Binder mutations against 14470_t:CDS:1

The target was 14470_t:CDS:1 from Acaulospora morrowiae, possibly one domain of the protein.

Target sequence: MSETNDPTLVKKIQDYFDNPPDSEFHLMAFLQRTKVLYASGKKCVFELVVKKEECNRMNSLFGGSVATIIDILSTATLISSQDTRYRDGGVSTDLAISYVSTVGIGDTIVIECVNYRIGKSLANTYTLIKEKTTGRVVATAQHTKYCSKH

Starting minibinder: SQYEQKVKQAFAPLYKGMKNNLEQDARSLQKKRDAGKGSPADAADYQTLLQYIAEAQALIDNISPITEANWQDLMERSMDVAERIDERAAQ

Predicted complex (target, then binder):
Amino acid sequence: MSETNDPTLVKKIQDYFDNPPDSEFHLMAFLQRTKVLYASGKKCVFELVVKKEECNRMNSLFGGSVATIIDILSTATLISSQDTRYRDGGVSTDLAISYVSTVGIGDTIVIECVNYRIGKSLANTYTLIKEKTTGRVVATAQHTKYCSKH
Amino acid sequence: SQYEQKVKQAFAPLYKGMKNNLEQDARSLQKKRDAGKGSPADAADYQTLLQYIAEAQALIDNISPITEANWQDLMERSMDVAERIDERAAQ
């Protein structure tokens, strides 16, 4: 594999997560608790400690929260490629998630997002979420983004 | 175990998506060849794509075990060949 971590890119993404521009999109609040561990332009790895606000009444990470996390973080990973066609993050056409295991309040999840293919009209991304302590697979996903400025 | 079954079910769609992308790359090289624009490197990569498609299919068919490691390895190799193809097309 020919990719390597880019600490400058990591800092750029982290600065955005810590200080989002004039946006009040409430579903993005978790970004300020999200640590960027790795960024190469082809891949990002993120870390997040699960809070109660992301959980269902059984104190397990809610599937809708998983979808939100994947949507936002895979889009940030696509933007991090600096491909001008997807500078605005594109428009989602498909988000397909497979749920494997649950995590609870205080558990740490590690989210790996990969820009598998960045094409003229469509970008294909893959996401893998694992629980940090056990290494158990939490979820996998495919997220397809459409280039809105053909 | 139930966990292991769920892992298999979670990765299988990823392999199907990967196979579809590999097939698209293979078709693009066939089109390039048919137009008289194919290179020896394109021909080599076409054979590589056929190999990776077969690997993905074997995983989908449960002939080979589905694991996170097998996913990461094939994904990385598939991305490397796609990058080579795109770089030559941009020359």
């Amino acid at each position: 594999m020919s990719e390597t971590n880019d600490p400058t890119l990591v800092k750029k993404i982290q600065d955005y997560f810590d200080n989002p521009p004039d946006s009040e999109f409430h579903l993005m609040a978790f970004l300020q608790r999200t640590k960027v561990l790795y960024a190469s332009g082809k891949k990002c790895v993120f870390e997040l400690v699960v809070k109660k606000e992301e959980c269902n009444r059984m104190n397990s990470l809610f599937g809708g929260s998983v979808a939100t996390i994947i949507d936002i973080l895979s889009t940030a990973t696509l933007i991090s490629s600096q491909d001008t066609r997807y500078r605005d993050g594109g428009v989602s056409t498909d988000l397909a998630i497979s749920y494997v295991s649950t995590v609870g309040i205080g558990d740490t999840i590690v989210i790996e997002c990969v820009n598998y293919r960045i094409g003229k009209s469509l970008a294909n991304t893959y996401t893998l979420i694992k629980e940090k302590t056990t290494g158990r697979v939490v979820a996998t996903a495919q997220h397809t983004k459409y280039c809105s400025k053909h | 175990s139930q966990y292991e079954q769920k892992v298999k079910q979670a990765f299988a769609p990823l392999y199907k998506g990967m196979k579809n992308n590999l097939e698209q790359d293979a078709r693009s090289l066939q089109k390039k060849r048919d137009a008289g624009k194919g290179s020896p490197a394109d021909a080599a990569d076409y054979q590589t794509l056929l190999q990776y498609i077969a690997e993905a299919q074997a995983l989908i068919d449960n002939i080979s075990p589905i694991t996170e490691a097998n996913w990461q390895d094939l994904m990385e190799r598939s991305m490397d060949v796609a990058e080579r193809i795109d770089e030559r097309a941009a020359q």

All structures here, and all gains, losses and ties in binding, were computational estimates rather than measurements.

The first candidate introduced L14->T in the binder's first helix, and predicted binding became much looser. L14 had rested against the target's T140 and Q142. Threonine hydrogen-bonded to Q142 and reached target Y126 but left T140, while binder M18 and N21 came away from target Y116. The new polar contact apparently could not replace leucine's nonpolar bulk.

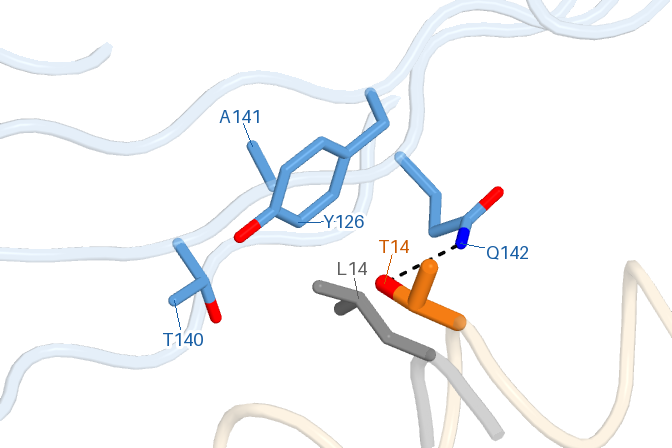
L14->T beside target Y126, T140 and Q142, with the old side chain gray, the new one orange and target residues blue, as in all close-ups. The close-ups each come from a single predicted structure, whose polar contacts are dashed; the discussion ignores those that don't recur across predictions.

The E68->Y and D86->M candidate was compared with the parent sequence, still the starting design, and its predicted binding was judged worse. These third-helix acids had formed salt bridges with the target's K130 and R117, respectively. Tyrosine kept only a contact with target L128, and methionine merely grazed target I118. Either lost charge pair could have contributed.

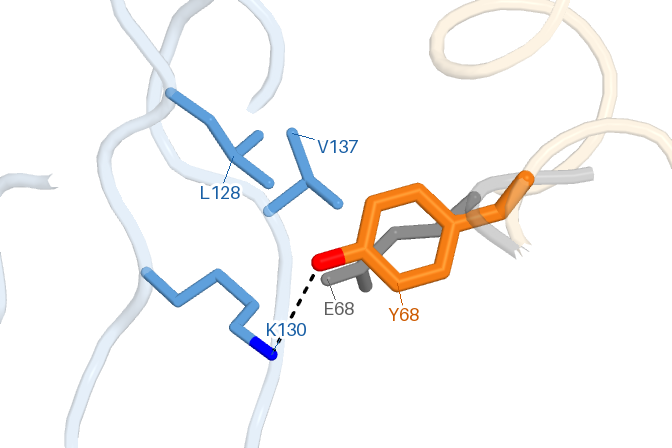
E68->Y with target L128, K130 and V137.

Computed affinity after E76->D stood about level with that of the parent sequence. This third-helix glutamate had no consistent target contact, and the shorter acid only brushed the target's M1, so little changed.

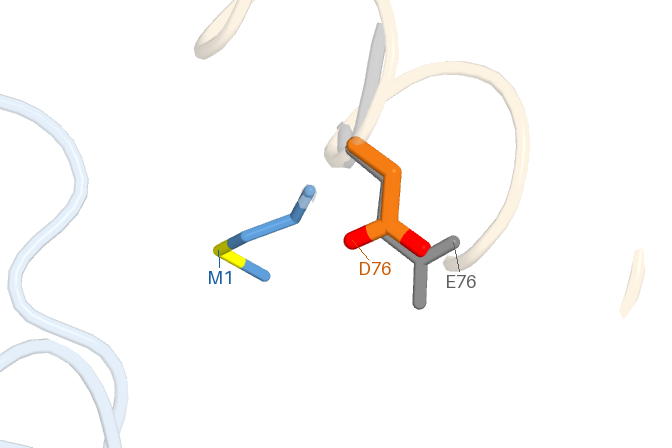
E76->D near target M1.

For the S78->H candidate, the modelled interface bound better. Serine in the third helix had lain against the target's Y116, and histidine kept that contact while adding a hydrogen bond, plausibly because its ring offered both surface and polar nitrogens. Binder L14 also gained packing and a backbone hydrogen bond with target Y126, although binder Q72 lost its hydrogen bond to target E112. This candidate became the parent sequence.

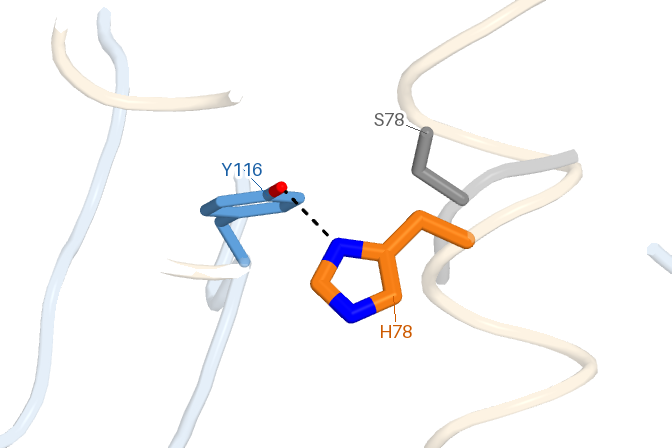
S78->H beside target Y116.

With N21->L made in the first helix, the binder was expected to bind worse. Asparagine had touched the target's Y116 and hydrogen-bonded to its N124. Leucine touched both but could not make that bond, and the backbone bonds from binder L14 and M18 to target Y126 disappeared too. The amide may have helped hold this stretch of helix in place.

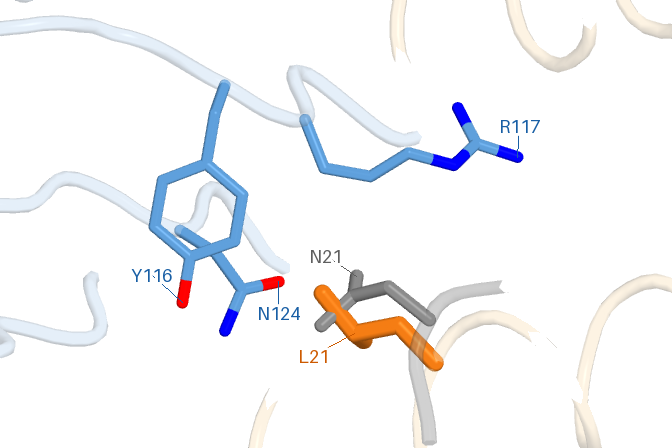
N21->L among target Y116, R117 and N124.

Together, Y3->E and H78->F seemed to hurt predicted binding badly. Near the start of the first helix, Y3 had lain against the target's V100 and R136 and hydrogen-bonded to the backbone of its V137, whereas glutamate made no lasting contact. Phenylalanine touched target Y116 and R117 but lacked histidine's hydrogen bond. The damage could not be assigned to either mutation alone.

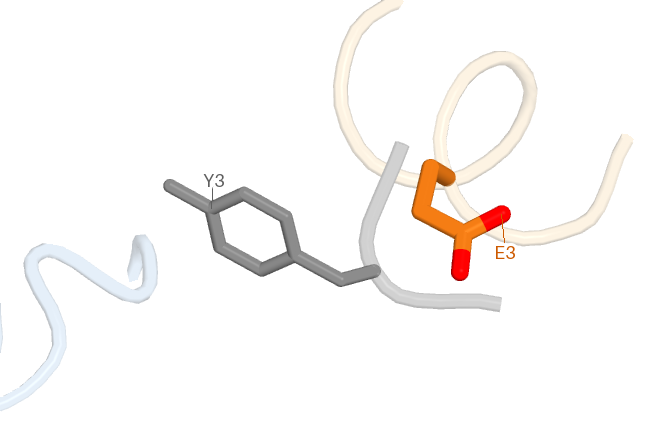
Y3->E, with the old binder laid onto the new pose and no target residue close enough to draw.

Introducing Y3->Q with L14->T gave far looser predicted binding. Glutamine lost all of tyrosine's contacts, and the binder shifted on the target. T14 hydrogen-bonded to target S98 and T140 but left Y126 and Q142, while binder K6 and A10 lost their holds on target V100 and T140. New hydrogen bonds again failed to compensate, and L14->T had already fared badly alone.

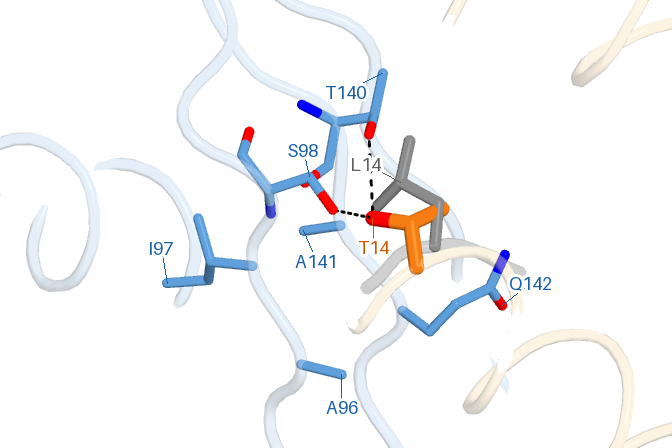
L14->T near target S98, T140 and Q142, with the old binder laid onto the new pose.

Against the parent sequence, the E76->M candidate was judged about equivalent in predicted binding. Methionine settled against the target's M1, where glutamate had had no regular partner. That residue sat at the probably flexible end of the chain, which might explain why touching it earned nothing.

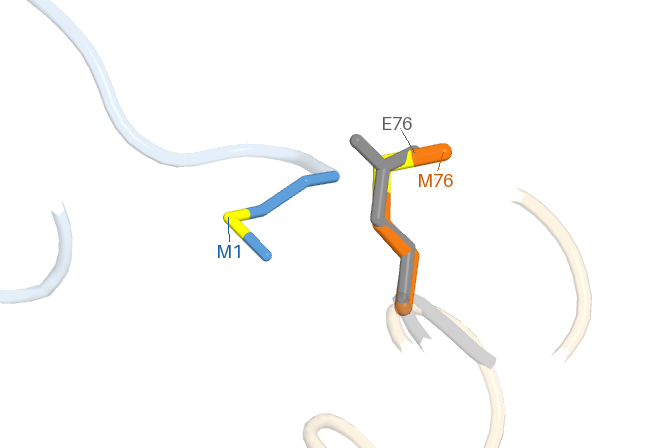
E76->M next to target M1.

Predicted affinity after P13->K and Q72->R stood above that of the parent sequence. Q72, in the third helix, had only skimmed the target's E112, and arginine formed a salt bridge with it despite the like charge of target K43 nearby. K13 kept proline's backbone hydrogen bond to target Q142, and removing proline may have relaxed the first helix. Binder Y3 also reached target S101, while A10 lost its backbone bond to target T140. Neither mutation was tested alone, and both joined H78 in the new parent sequence.

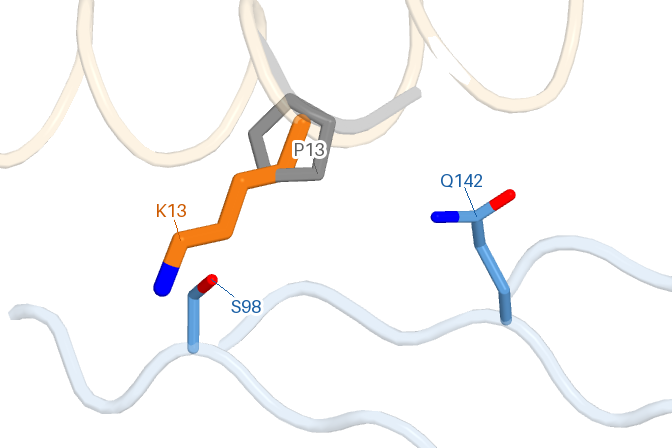
P13->K with target S98 and Q142.

For the candidate carrying E68->Y alone, the computed interface bound far worse. Tyrosine still lay against the target's L128 but gave up the salt bridge to its K130, and in the first helix binder V7 and L14 lost touch with target V137 and Y126. The missing charge, the added bulk or both may have unsettled the fit.

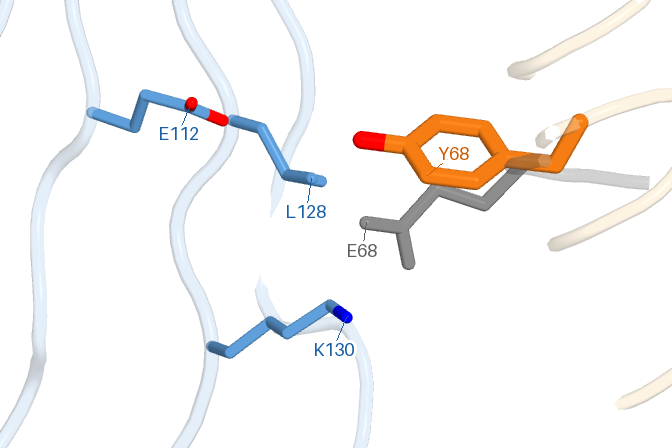
E68->Y among target E112, L128 and K130.

When F11->Y and E68->D were made, the binder was predicted to bind worse. Aspartate preserved the salt bridge to the target's K130 but no longer reached its L128. In the first helix, F11 had rested on target T140, while tyrosine only grazed target L128 and V137. Keeping the charge was not enough in this pair, perhaps because both positions lost packing.

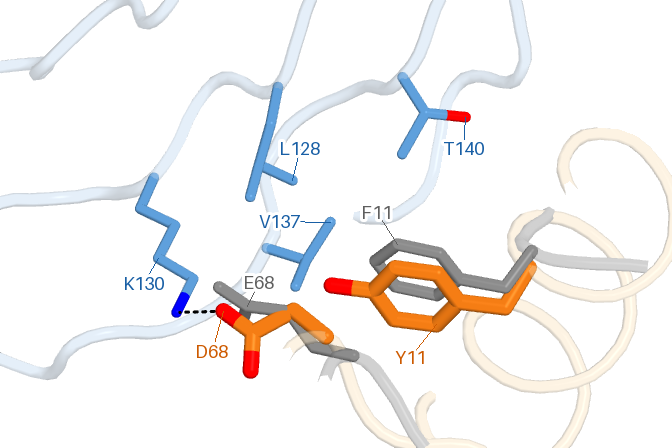
E68->D and F11->Y with target L128, K130, V137 and T140.

The pairing of N21->E and D25->Y appeared to harm modelled binding severely. Binder D25, in the first helix, had formed a salt bridge with the target's R117, which tyrosine merely leaned on. E21 took up that bridge and kept the hydrogen bond to target N124, but left Y116. Binder F11 and L14 also lost target T140 and Y126, suggesting that relocating the acid disturbed the helix's seating.

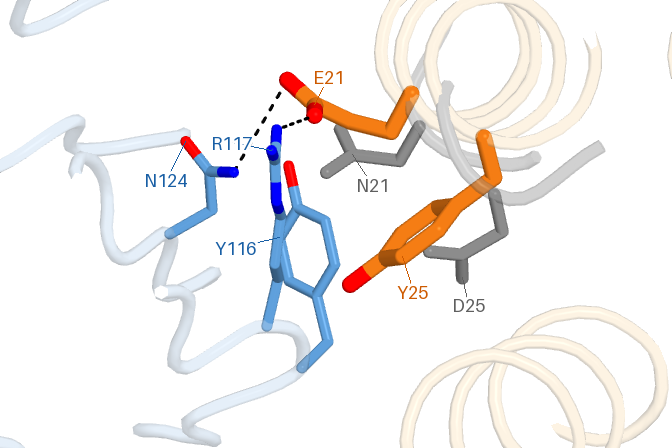
N21->E and D25->Y beside target Y116, R117 and N124.

Introducing K31->R and R72->E led to much looser predicted binding. Position 31, in the first helix, had no stable target contact with either side chain. At 72, the salt bridge to the target's E112 gave way to two neighbouring negative charges, and the binder's hydrogen bonds to target Y126 and Y116 were lost. Repulsion was the likelier cause, although it was not isolated.

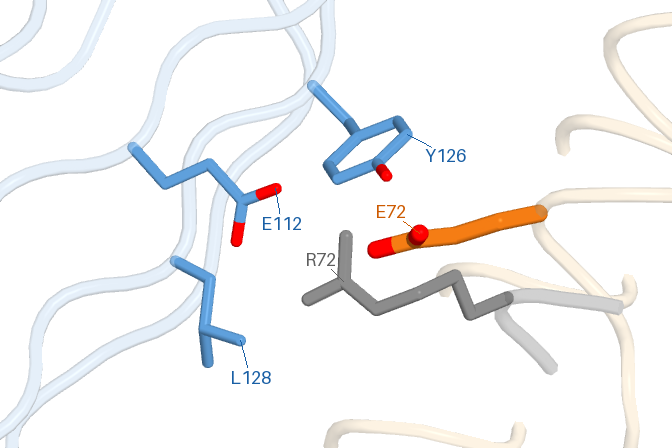
R72->E with target E112, Y126 and L128.

The A10->Q candidate was weighed against the parent sequence, and its computed binding was judged worse. This first-helix alanine had sat against the target's T140. Glutamine instead touched target S98 and V100 and hydrogen-bonded to S98, while binder Y3 lost target S101. A small side chain may have let the helix lie closer.

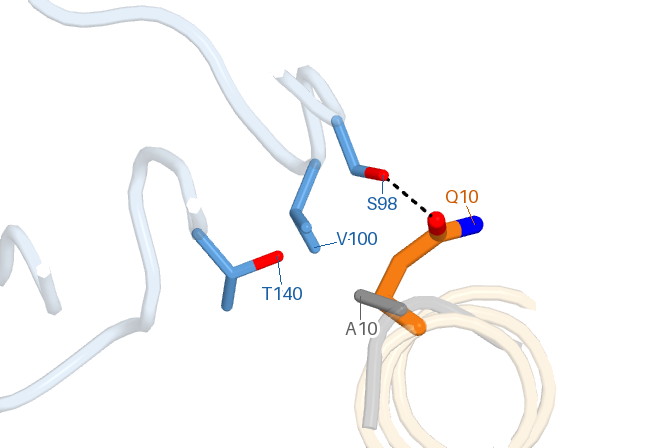
A10->Q among target S98, V100 and T140.

Expected affinity after Y3->Q and A10->T stood below that of the parent sequence. Glutamine made only glancing contacts with the target's V100, S101 and V137, without tyrosine's hydrogen bond. Threonine kept target T140 and added S98 and V100, but binder F11 lost T140. Both the missing ring and crowding at 10 were plausible causes.

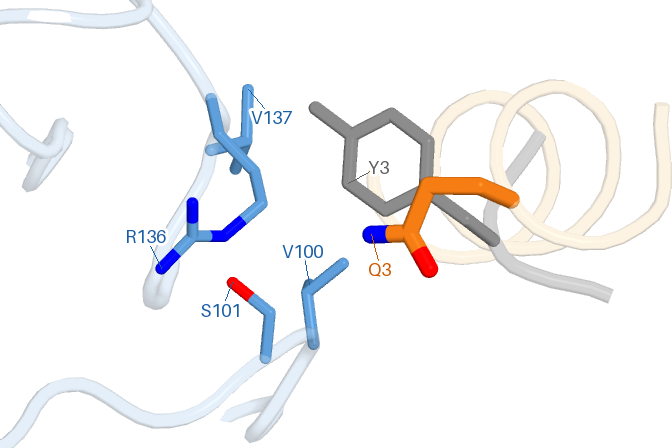
Y3->Q near target V100, S101, R136 and V137.

The best design overall carried S78->H, P13->K and Q72->R. It was predicted to bind far better than the start, with a confidently modelled interface.

Final sequence: SQYEQKVKQAFAKLYKGMKNNLEQDARSLQKKRDAGKGSPADAADYQTLLQYIAEAQALIDNISPITEANWRDLMERHMDVAERIDERAAQ

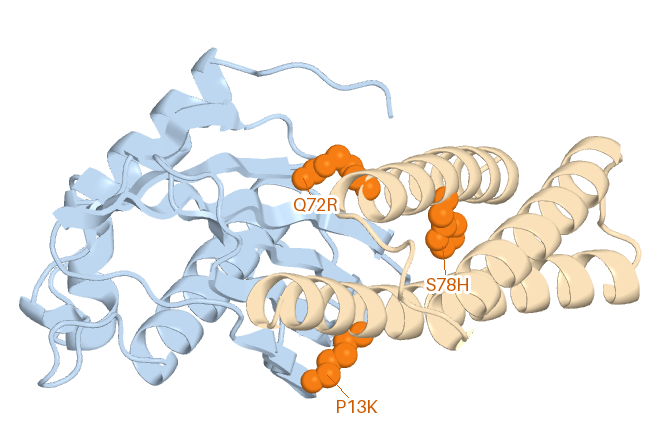
The final complex, with the target pale blue, the binder pale orange and the side chains that differ from the start as orange spheres.

The predictions favored two binder helices lying across the target's strands. In the first, they favored leucine at 14 against target Y126, T140 and Q142, a small residue at 10 by target T140, and asparagine at 21 bonding to target N124. Y3 by target V100 and V137, and F11 on target T140, also looked worth keeping, though they were only changed in pairs. In the third helix, they favored a hydrogen-bonding ring, histidine, at 78 against target Y116. Binder M18, W71, M75 and M79 covered target V114, Y116 and Y126 but were never varied.

Around this packing, the predictions favored complementary charges: glutamate at 68 for target K130 and, on evidence from paired mutations, arginine at 72 for target E112 and aspartates at 25 and 86 for target R117. Position 76 tolerated both replacements. They disfavored trading salt bridges for uncharged bulk, placing an acid beside target E112, and giving up established packing for extra hydrogen bonds.